Substitutions in a nanobody against a bacterial cyclase/dehydrase

The target is a bacterial cyclase/dehydrase, or possibly one domain of it.

Target sequence: MIKVGRRCHIEGVTPEQVFATLSDPALISQILPRVQKTELLNRDDVARRARLVTYMSMGGLFGTIRCEGDLTWQDNREIVFTVRTPLPVETRWVLSQAVNGTDLQVIMGIDLAPLLGMMASFVPEKTVADMLGADLETALRGVARQARQTLTARAAA

Starting nanobody: EVQLVESGGGVVQPGRSLRLSCAASGFTIEKYVMHWVRQAPGKGLEWIGNILFEWLTLYNPSLKSLVTISRDDSTNTLYLQMNSLRAEDTAIYYCARSISPTWNPEDFDYWGKGTLVTVSS

Modelled complex:
């Protein structure tokens, strides 16, 4: 599994505001550039887990990949989405309070072997890491934008 | 009708570079695995590489430093850049379409007619 991490600081928002953005399935498809659509199958707020489907575009042969996985969280601190089949992916978001905002880290792991079979050994790890890194940087900008928009809308009320 | 037409072959001096093209029609190359394969005189097929996604290209390890595969989805064209050409690179170069990411010629459902590259002083 190839893993990549990115982090940012989001001025003027609390971990609660960032968490609300990350925990909303409707907003995840607007944040993650390869996610076209999401479907929430069930949610258990007491157990802090949900079953979520994402429809991901890798481009090319595989078209849209239906990824059903487990969403788990710790309120205002951590959100984890784990898919085992057909494309193993783990996405972990970690939030912490900073002096003037929220520090946000995202770590994503992907395993291409189920899609590629024996050809997976030819995959340059740097190429995959660079692609994931670019996606995560885009996602962090999207989270920051969404969290600030929610704050602005509440202030205007 | 699916067609693949290679171009850009010819006679080239050793040490030079050459870019081959494969124009595709009747399908969208983005939706398939596109391969480059070559056959030197009297030899079997040698897989050069493929392109799985716009961002992911796989290569034969023995050729990895000498070749670059790319595609232009807006013109539906596959490319092979070859550098530092040697006499042993003399071959007919084919592009081929597959639905499988694995190198297996039996899975290639359409082939171009090939373009001859001759590396000669």
């Amino acid at each position: 599994m190839i893993k990549v991490g990115r982090r940012c600081h989001i001025e003027g928002v609390t971990p609660e505001q960032v968490f609300a953005t990350l925990s909303d399935p409707a907003l995840i498809s607007q944040i993650l550039p390869r996610v076209q659509k999401t479907e929430l199958l069930n949610r258990d707020d007491v157990a802090r887990r949900a079953r979520l489907v994402t429809y991901m575009s890798m481009g090319g042969l595989f078209g849209t990949i239906r990824c059903e996985g487990d969403l788990t969280w710790q309120d205002n601190r951590e959100i984890v989405f784990t898919v085992r089949t057909p494309l193993p992916v783990e996405t972990r978001w970690v939030l912490s309070q900073a002096v003037n905002g929220t520090d946000l880290q995202v770590i994503m792991g992907i395993d291409l072997a189920p899609l590629l079979g024996m050809m997976a050994s030819f995959v340059p790890e740097k190429t995959v890491a660079d692609m994931l890194g670019a996606d995560l940087e885009t996602a962090l900008r999207g989270v920051a934008r969404q969290a600030r928009q929610t704050l602005t809308a509440r202030a205007a009320a | 009708e699916v067609q693949l037409v290679e171009s850009g072959g010819g006679v080239v001096q050793p040490g030079r570079s050459l870019r081959l093209s494969c124009a595709a029609s009747g399908f969208t190359i983005e939706k398939y695995v596109m391969h480059w394969v070559r056959q030197a005189p009297g030899k079997g097929l040698e897989w050069i590489g493929n392109i799985l996604f716009e961002w992911l290209t796989l290569y034969n390890p023995s050729l990895k430093s000498l070749v670059t595969i790319s595609r232009d989805d807006s013109t539906n064209t596959l490319y092979l850049q070859m550098n530092s050409l040697r006499a042993e690179d003399t071959a007919i170069y084919y592009c081929a379409r597959s639905i499988s990411p694995t190198w297996n010629p039996e899975d290639f459902d359409y082939w171009g007619k090939g373009t001859l590259v001759t590396v000669s002083s």

The site is largely hydrophobic. One part runs from target Met58 to Phe62, mostly as strand; the other consists of helices and loops carrying Leu112, Leu116, Met119, Phe122, Val123 and Met131. However plausible they seem, all structures and binding effects here are computed, not measured. Nanobody residues are numbered sequentially, not by an antibody scheme, and the starting design is the first running best.

1. L56R replaces Leu56 in the binder's CDR2, which grazes target Leu112, Val123, Pro124 and Thr127. The mutant is predicted to perform far worse than the running best. No reliable pose emerges, perhaps because a charge is poorly accommodated among these mostly nonpolar neighbours.

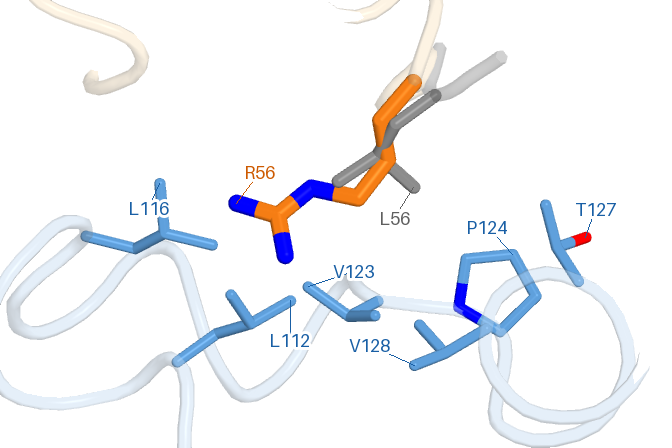
L56R overlaid on the earlier pose near target Leu112, Val123 and Pro124, with the old side chain gray, the new one orange and target residues blue. Throughout, dashed lines are the polar contacts of just the one model drawn; the description keeps to bonds found in a majority of the models.

2. L56W puts tryptophan at the same lightly touching position. For predicted binding, it is highly detrimental. The binder cannot be placed with confidence; tryptophan is hydrophobic, so its bulk may be the difficulty.

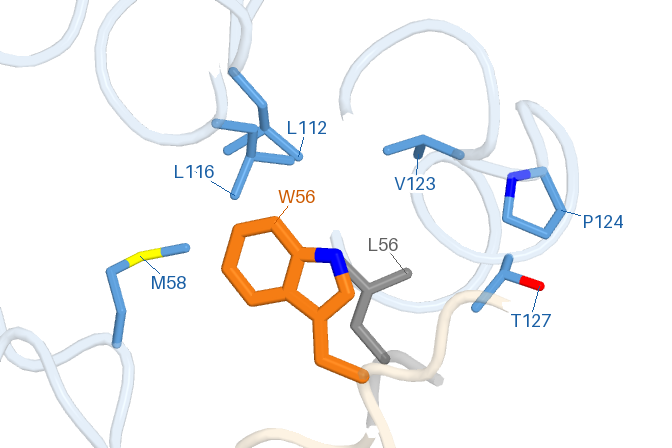
L56W overlaid on the earlier pose near target Met58, Leu112 and Val123.

3. I99Y changes Ile99 in CDR3, which just reaches target Leu61. Modelled binding suffers badly. The complex becomes uncertain, and the original slight contact does not explain so large a loss.

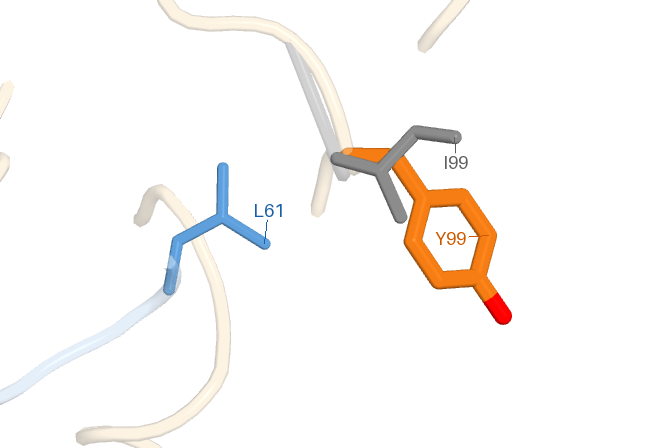
I99Y beside target Leu61.

4. V33A shortens Val33 in CDR1, which rests against target Leu61. Engineered into the running best, it tightens predicted binding and is carried forward. Ala33 makes no steady contact, and binder Leu52 stops packing against target Leu116. These losses do not explain the gain, though a smaller side chain may ease crowding.

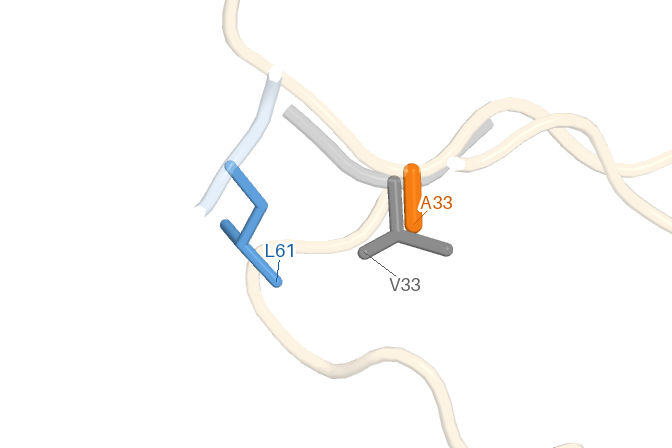
V33A beside target Leu61.

5. N50G removes the side chain of Asn50 in CDR2, which brushes target Met119. This mutant's computed binding is much weaker than that of the running best. Gly50 has no steady contact. Binder Trp103 gains target Met119, but binder Phe53 and Leu58 lose target Phe62 and Phe122, respectively. Glycine may leave CDR2 less well supported.

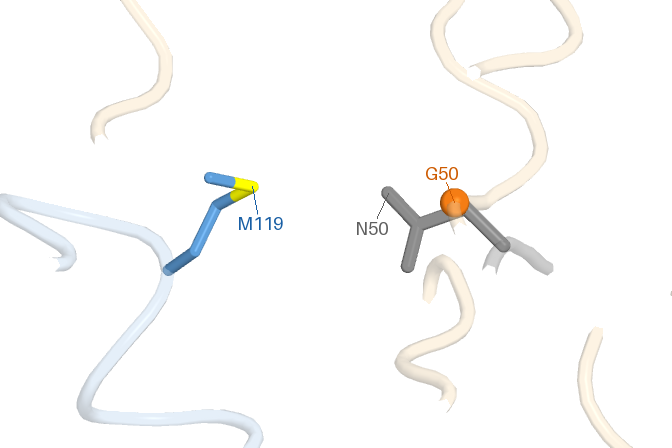
N50G beside target Met119.

6. K31L+L56F changes Lys31 in CDR1, which grazes target Gly60 and Leu61, and binder Leu56, now lightly touching target Leu112, Leu116, Val123 and Thr127. The mutant is predicted to perform far worse than the running best. It has no dependable pose, and neither substitution can be blamed separately.

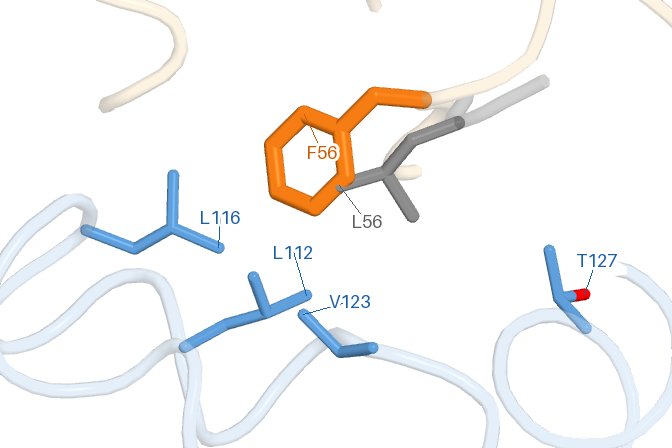
L56F overlaid on the earlier pose near target Leu112, Leu116, Val123 and Thr127.

7. L56S swaps that same leucine for a small polar residue. It is strongly detrimental to computed binding. No clear pose is found, suggesting that even leucine's light hydrophobic contacts matter.

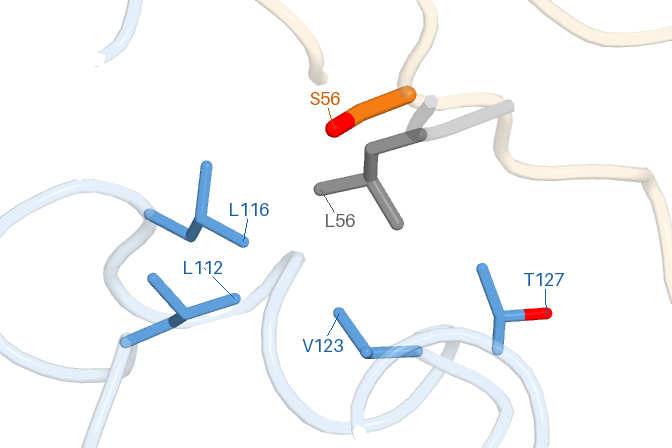
L56S overlaid on the earlier pose near target Leu112, Leu116, Val123 and Thr127.

8. L58I+I99R alters Leu58 in CDR2, which lies against target Met119, Phe122 and Val123, and binder Ile99, at the edge of target Leu61. Predicted binding suffers greatly. Ile58 loses Val123, while Arg99 still only grazes Leu61. Binder Leu56 gains packing with target Pro124, and binder Trp55 loses target Met58. The altered branching, the new charge or both could be responsible.

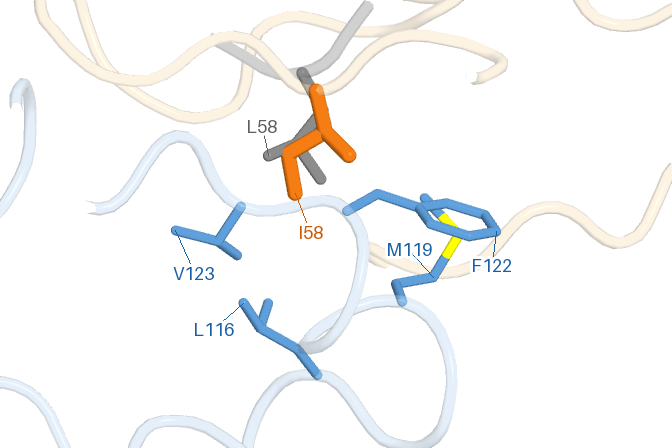
L58I among target Leu116, Met119, Phe122 and Val123.

9. L52S+L56W replaces two CDR2 leucines: Leu52 brushes target Gly60, Leu61 and Leu116, and Leu56 skims the patch around target Val123. Introduced into the running best, the pair greatly loosens modelled binding. The pose is unresolved. L56W was already damaging in the starting design, so this says little about serine.

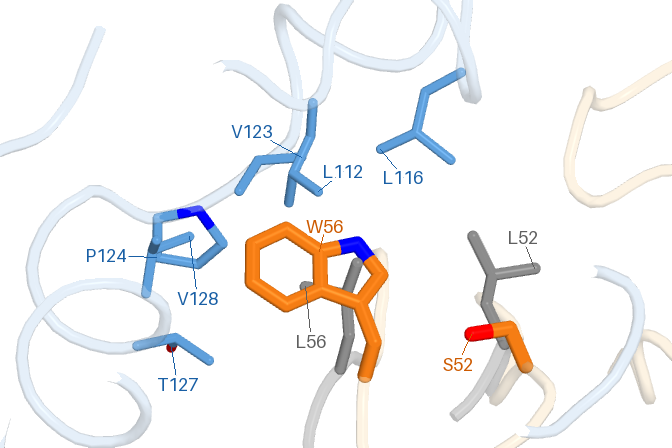
L52S+L56W overlaid on the earlier pose near target Leu112, Leu116 and Val123.

10. L58W enlarges binder Leu58 where it meets target Met119, Phe122 and Val123. Binding is expected to be far weaker than that of the running best. No reliable pose remains, probably because the indole ring is too large for the space leucine fills.

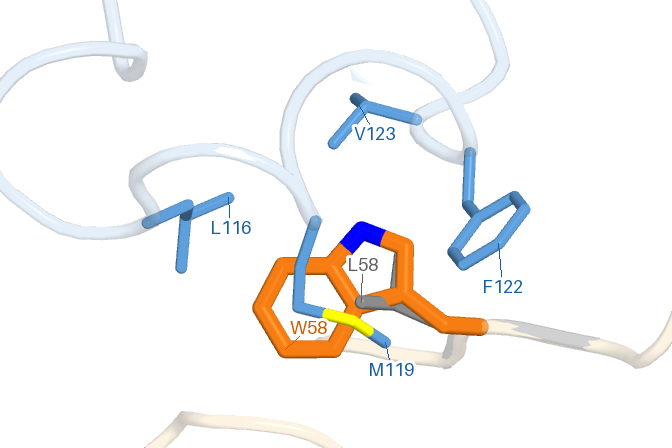
L58W overlaid on the earlier pose near target Met119, Phe122 and Val123.

11. L58I alone changes that leucine's branching while keeping its size. The mutant is predicted to perform worse than the running best. Ile58 keeps target Met119 and Phe122 but trades Val123 for Leu116, and binder Leu56 settles against target Pro124. Shape therefore seems to matter as well as hydrophobicity. The loss is milder than with L58I+I99R, implying that arginine adds a penalty in that pair.

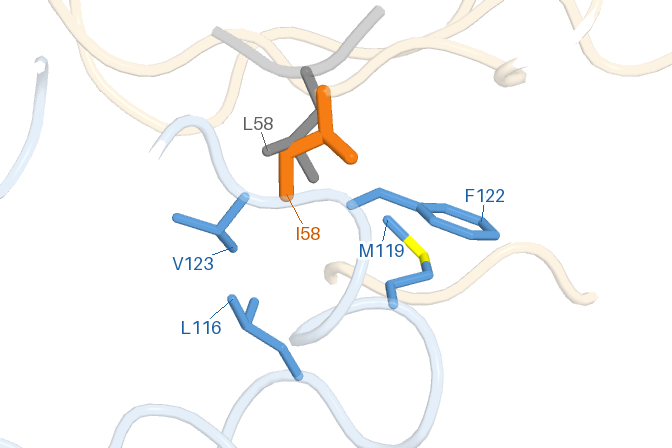
L58I among target Leu116, Met119, Phe122 and Val123.

12. W55F shrinks Trp55 in CDR2, which leans on target Arg34, Met58 and Met131. For predicted binding, it is severely detrimental. The binder's placement becomes uncertain; a single ring may be unable to span these residues.

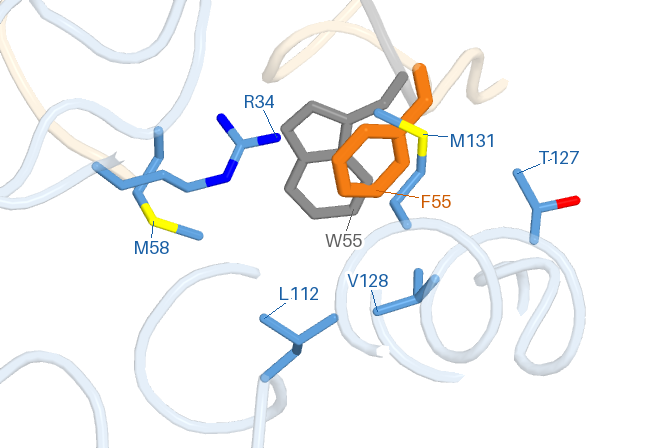
W55F among target Arg34, Met58 and Met131.

13. K31N+S100V changes binder Lys31, lightly touching target Gly60 and Leu61, and Ser100 in CDR3, which also grazes Leu61. Computed binding improves greatly, and both substitutions join V33A in the running best. Asn31 extends its light contacts to target Phe62 and Gly63, while Val100 still just reaches Leu61. Binder Phe53 gains packing against target Gly60, Leu61 and Leu116. The pair may help the loops seat around the strand, but neither substitution can be credited alone.

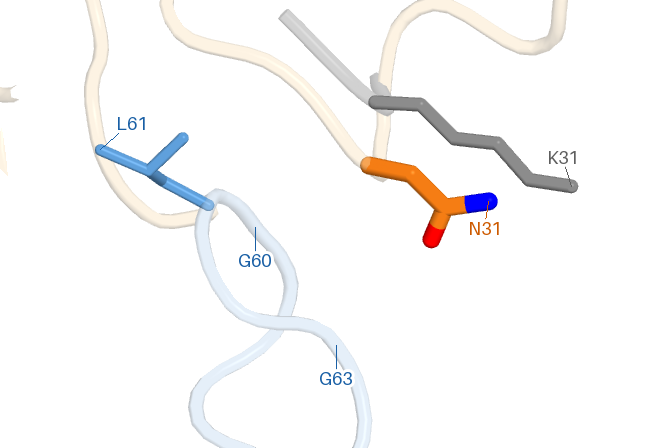
K31N beside target Gly60, Leu61 and Gly63.

14. L52Q replaces binder Leu52, which now presses against target Leu116 and shares a backbone hydrogen bond with target Leu61. Built into the running best, it sharply loosens predicted binding. No trustworthy pose results. Glutamine has the same backbone groups, so its polar side chain is the likelier problem.

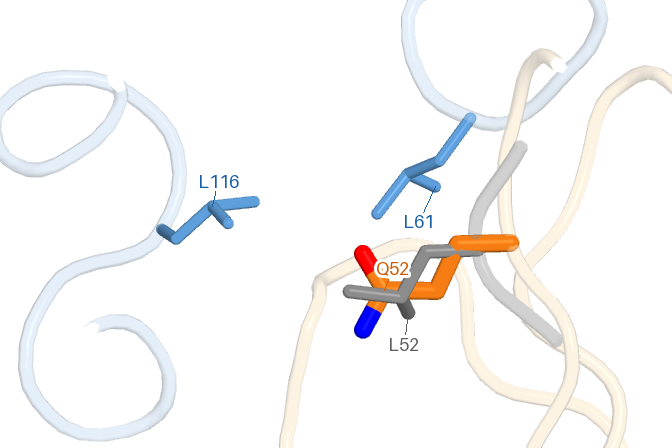
L52Q overlaid on the earlier pose near target Leu61 and Leu116.

15. L56N replaces binder Leu56, now packed against target Val123. This mutant's modelled binding is far weaker than that of the running best, and its pose is undetermined. Asparagine is close to leucine in size but polar. Together, the mutants here suggest a need for both moderate size and hydrophobicity.

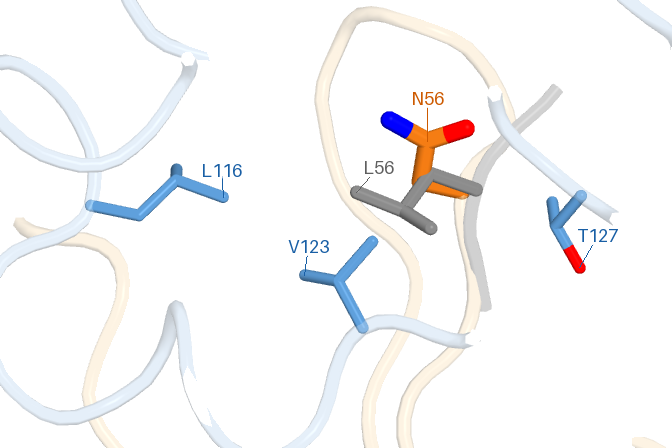
L56N overlaid on the earlier pose near target Leu116, Val123 and Thr127.

16. F53A removes the ring of Phe53 in CDR2, which contacts target Met58, Gly60, Leu61, Phe62 and Leu116. The mutant is predicted to perform better than the running best and takes its place. Ala53 retains only Phe62, but binder Leu52 and Trp55 now meet that residue too, and Trp55 gains target Leu112 while losing Val128. Binder Glu54 gives up its packing and backbone hydrogen bond with target Gly59. Removing the ring may let its neighbours fit more closely, outweighing the lost contacts.

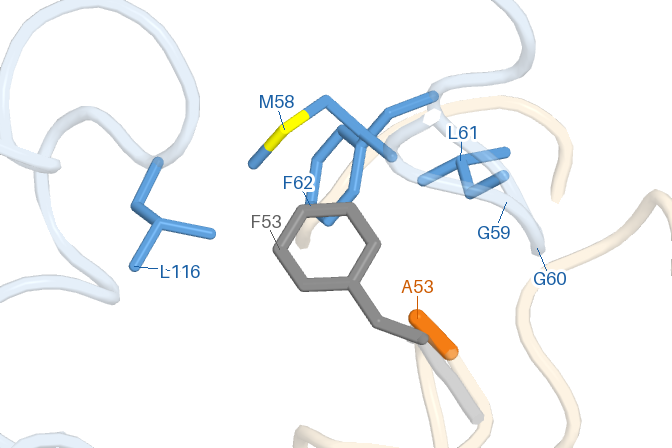
F53A beside target Met58 through Phe62 and Leu116.

17. W55F returns in a new setting, where binder Trp55 packs against target Met58, Phe62, Leu112 and Met131 and hydrogen-bonds to the Met58 backbone. It is highly detrimental to predicted binding. No dependable pose emerges, plausibly because phenylalanine offers less surface and lacks the indole NH donor.

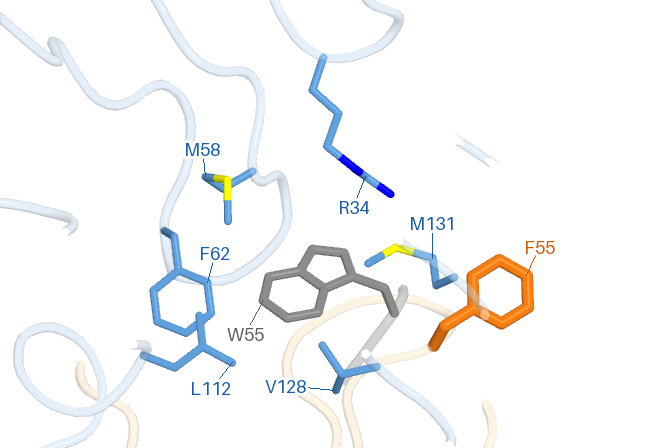
W55F overlaid on the earlier pose near target Met58, Phe62, Leu112 and Met131.

The best design overall is K31N+V33A+F53A+S100V. It is predicted to bind far better than the start, and its interface is modelled with confidence.

Final nanobody: EVQLVESGGGVVQPGRSLRLSCAASGFTIENYAMHWVRQAPGKGLEWIGNILAEWLTLYNPSLKSLVTISRDDSTNTLYLQMNSLRAEDTAIYYCARSIVPTWNPEDFDYWGKGTLVTVSS

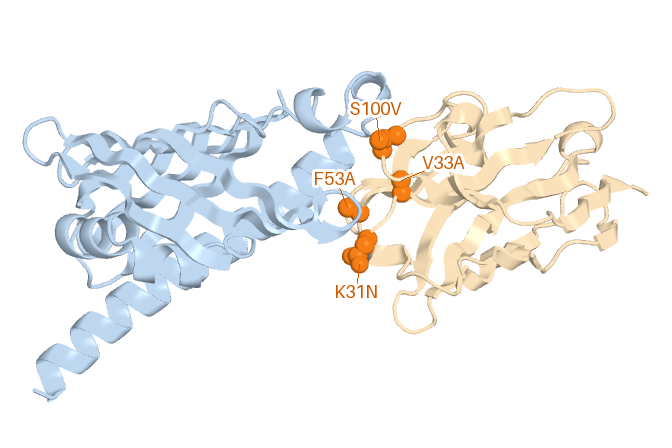
The whole final complex, with the target pale blue, the binder pale orange and the side chains that differ from the start as orange spheres.

The predictions favor a closely fitted hydrophobic CDR2. Binder Trp55 supplies a broad ring against target Met58, Phe62, Leu112 and Met131, plus a hydrogen bond to the target backbone. Leucine is preferred at binder position 52, against target Phe62; at 56, against Phe62 and Leu116; and at 58, against Met119 and Phe122. Binder Trp47, Pro61 and Trp103 also cover target Phe122, and binder Pro101 bridges target Leu61 and Leu116, though these four positions are untested.

Beside target Leu61 and Phe62, the predictions favor small side chains, with alanine at binder positions 33 and 53, along with Asn31 and Val100 as a pair. In the binder, they argue against polar replacements at 52 or 56, tryptophan at 56 or 58, isoleucine at 58, phenylalanine at 55, glycine at 50, and tyrosine or probably arginine at 99.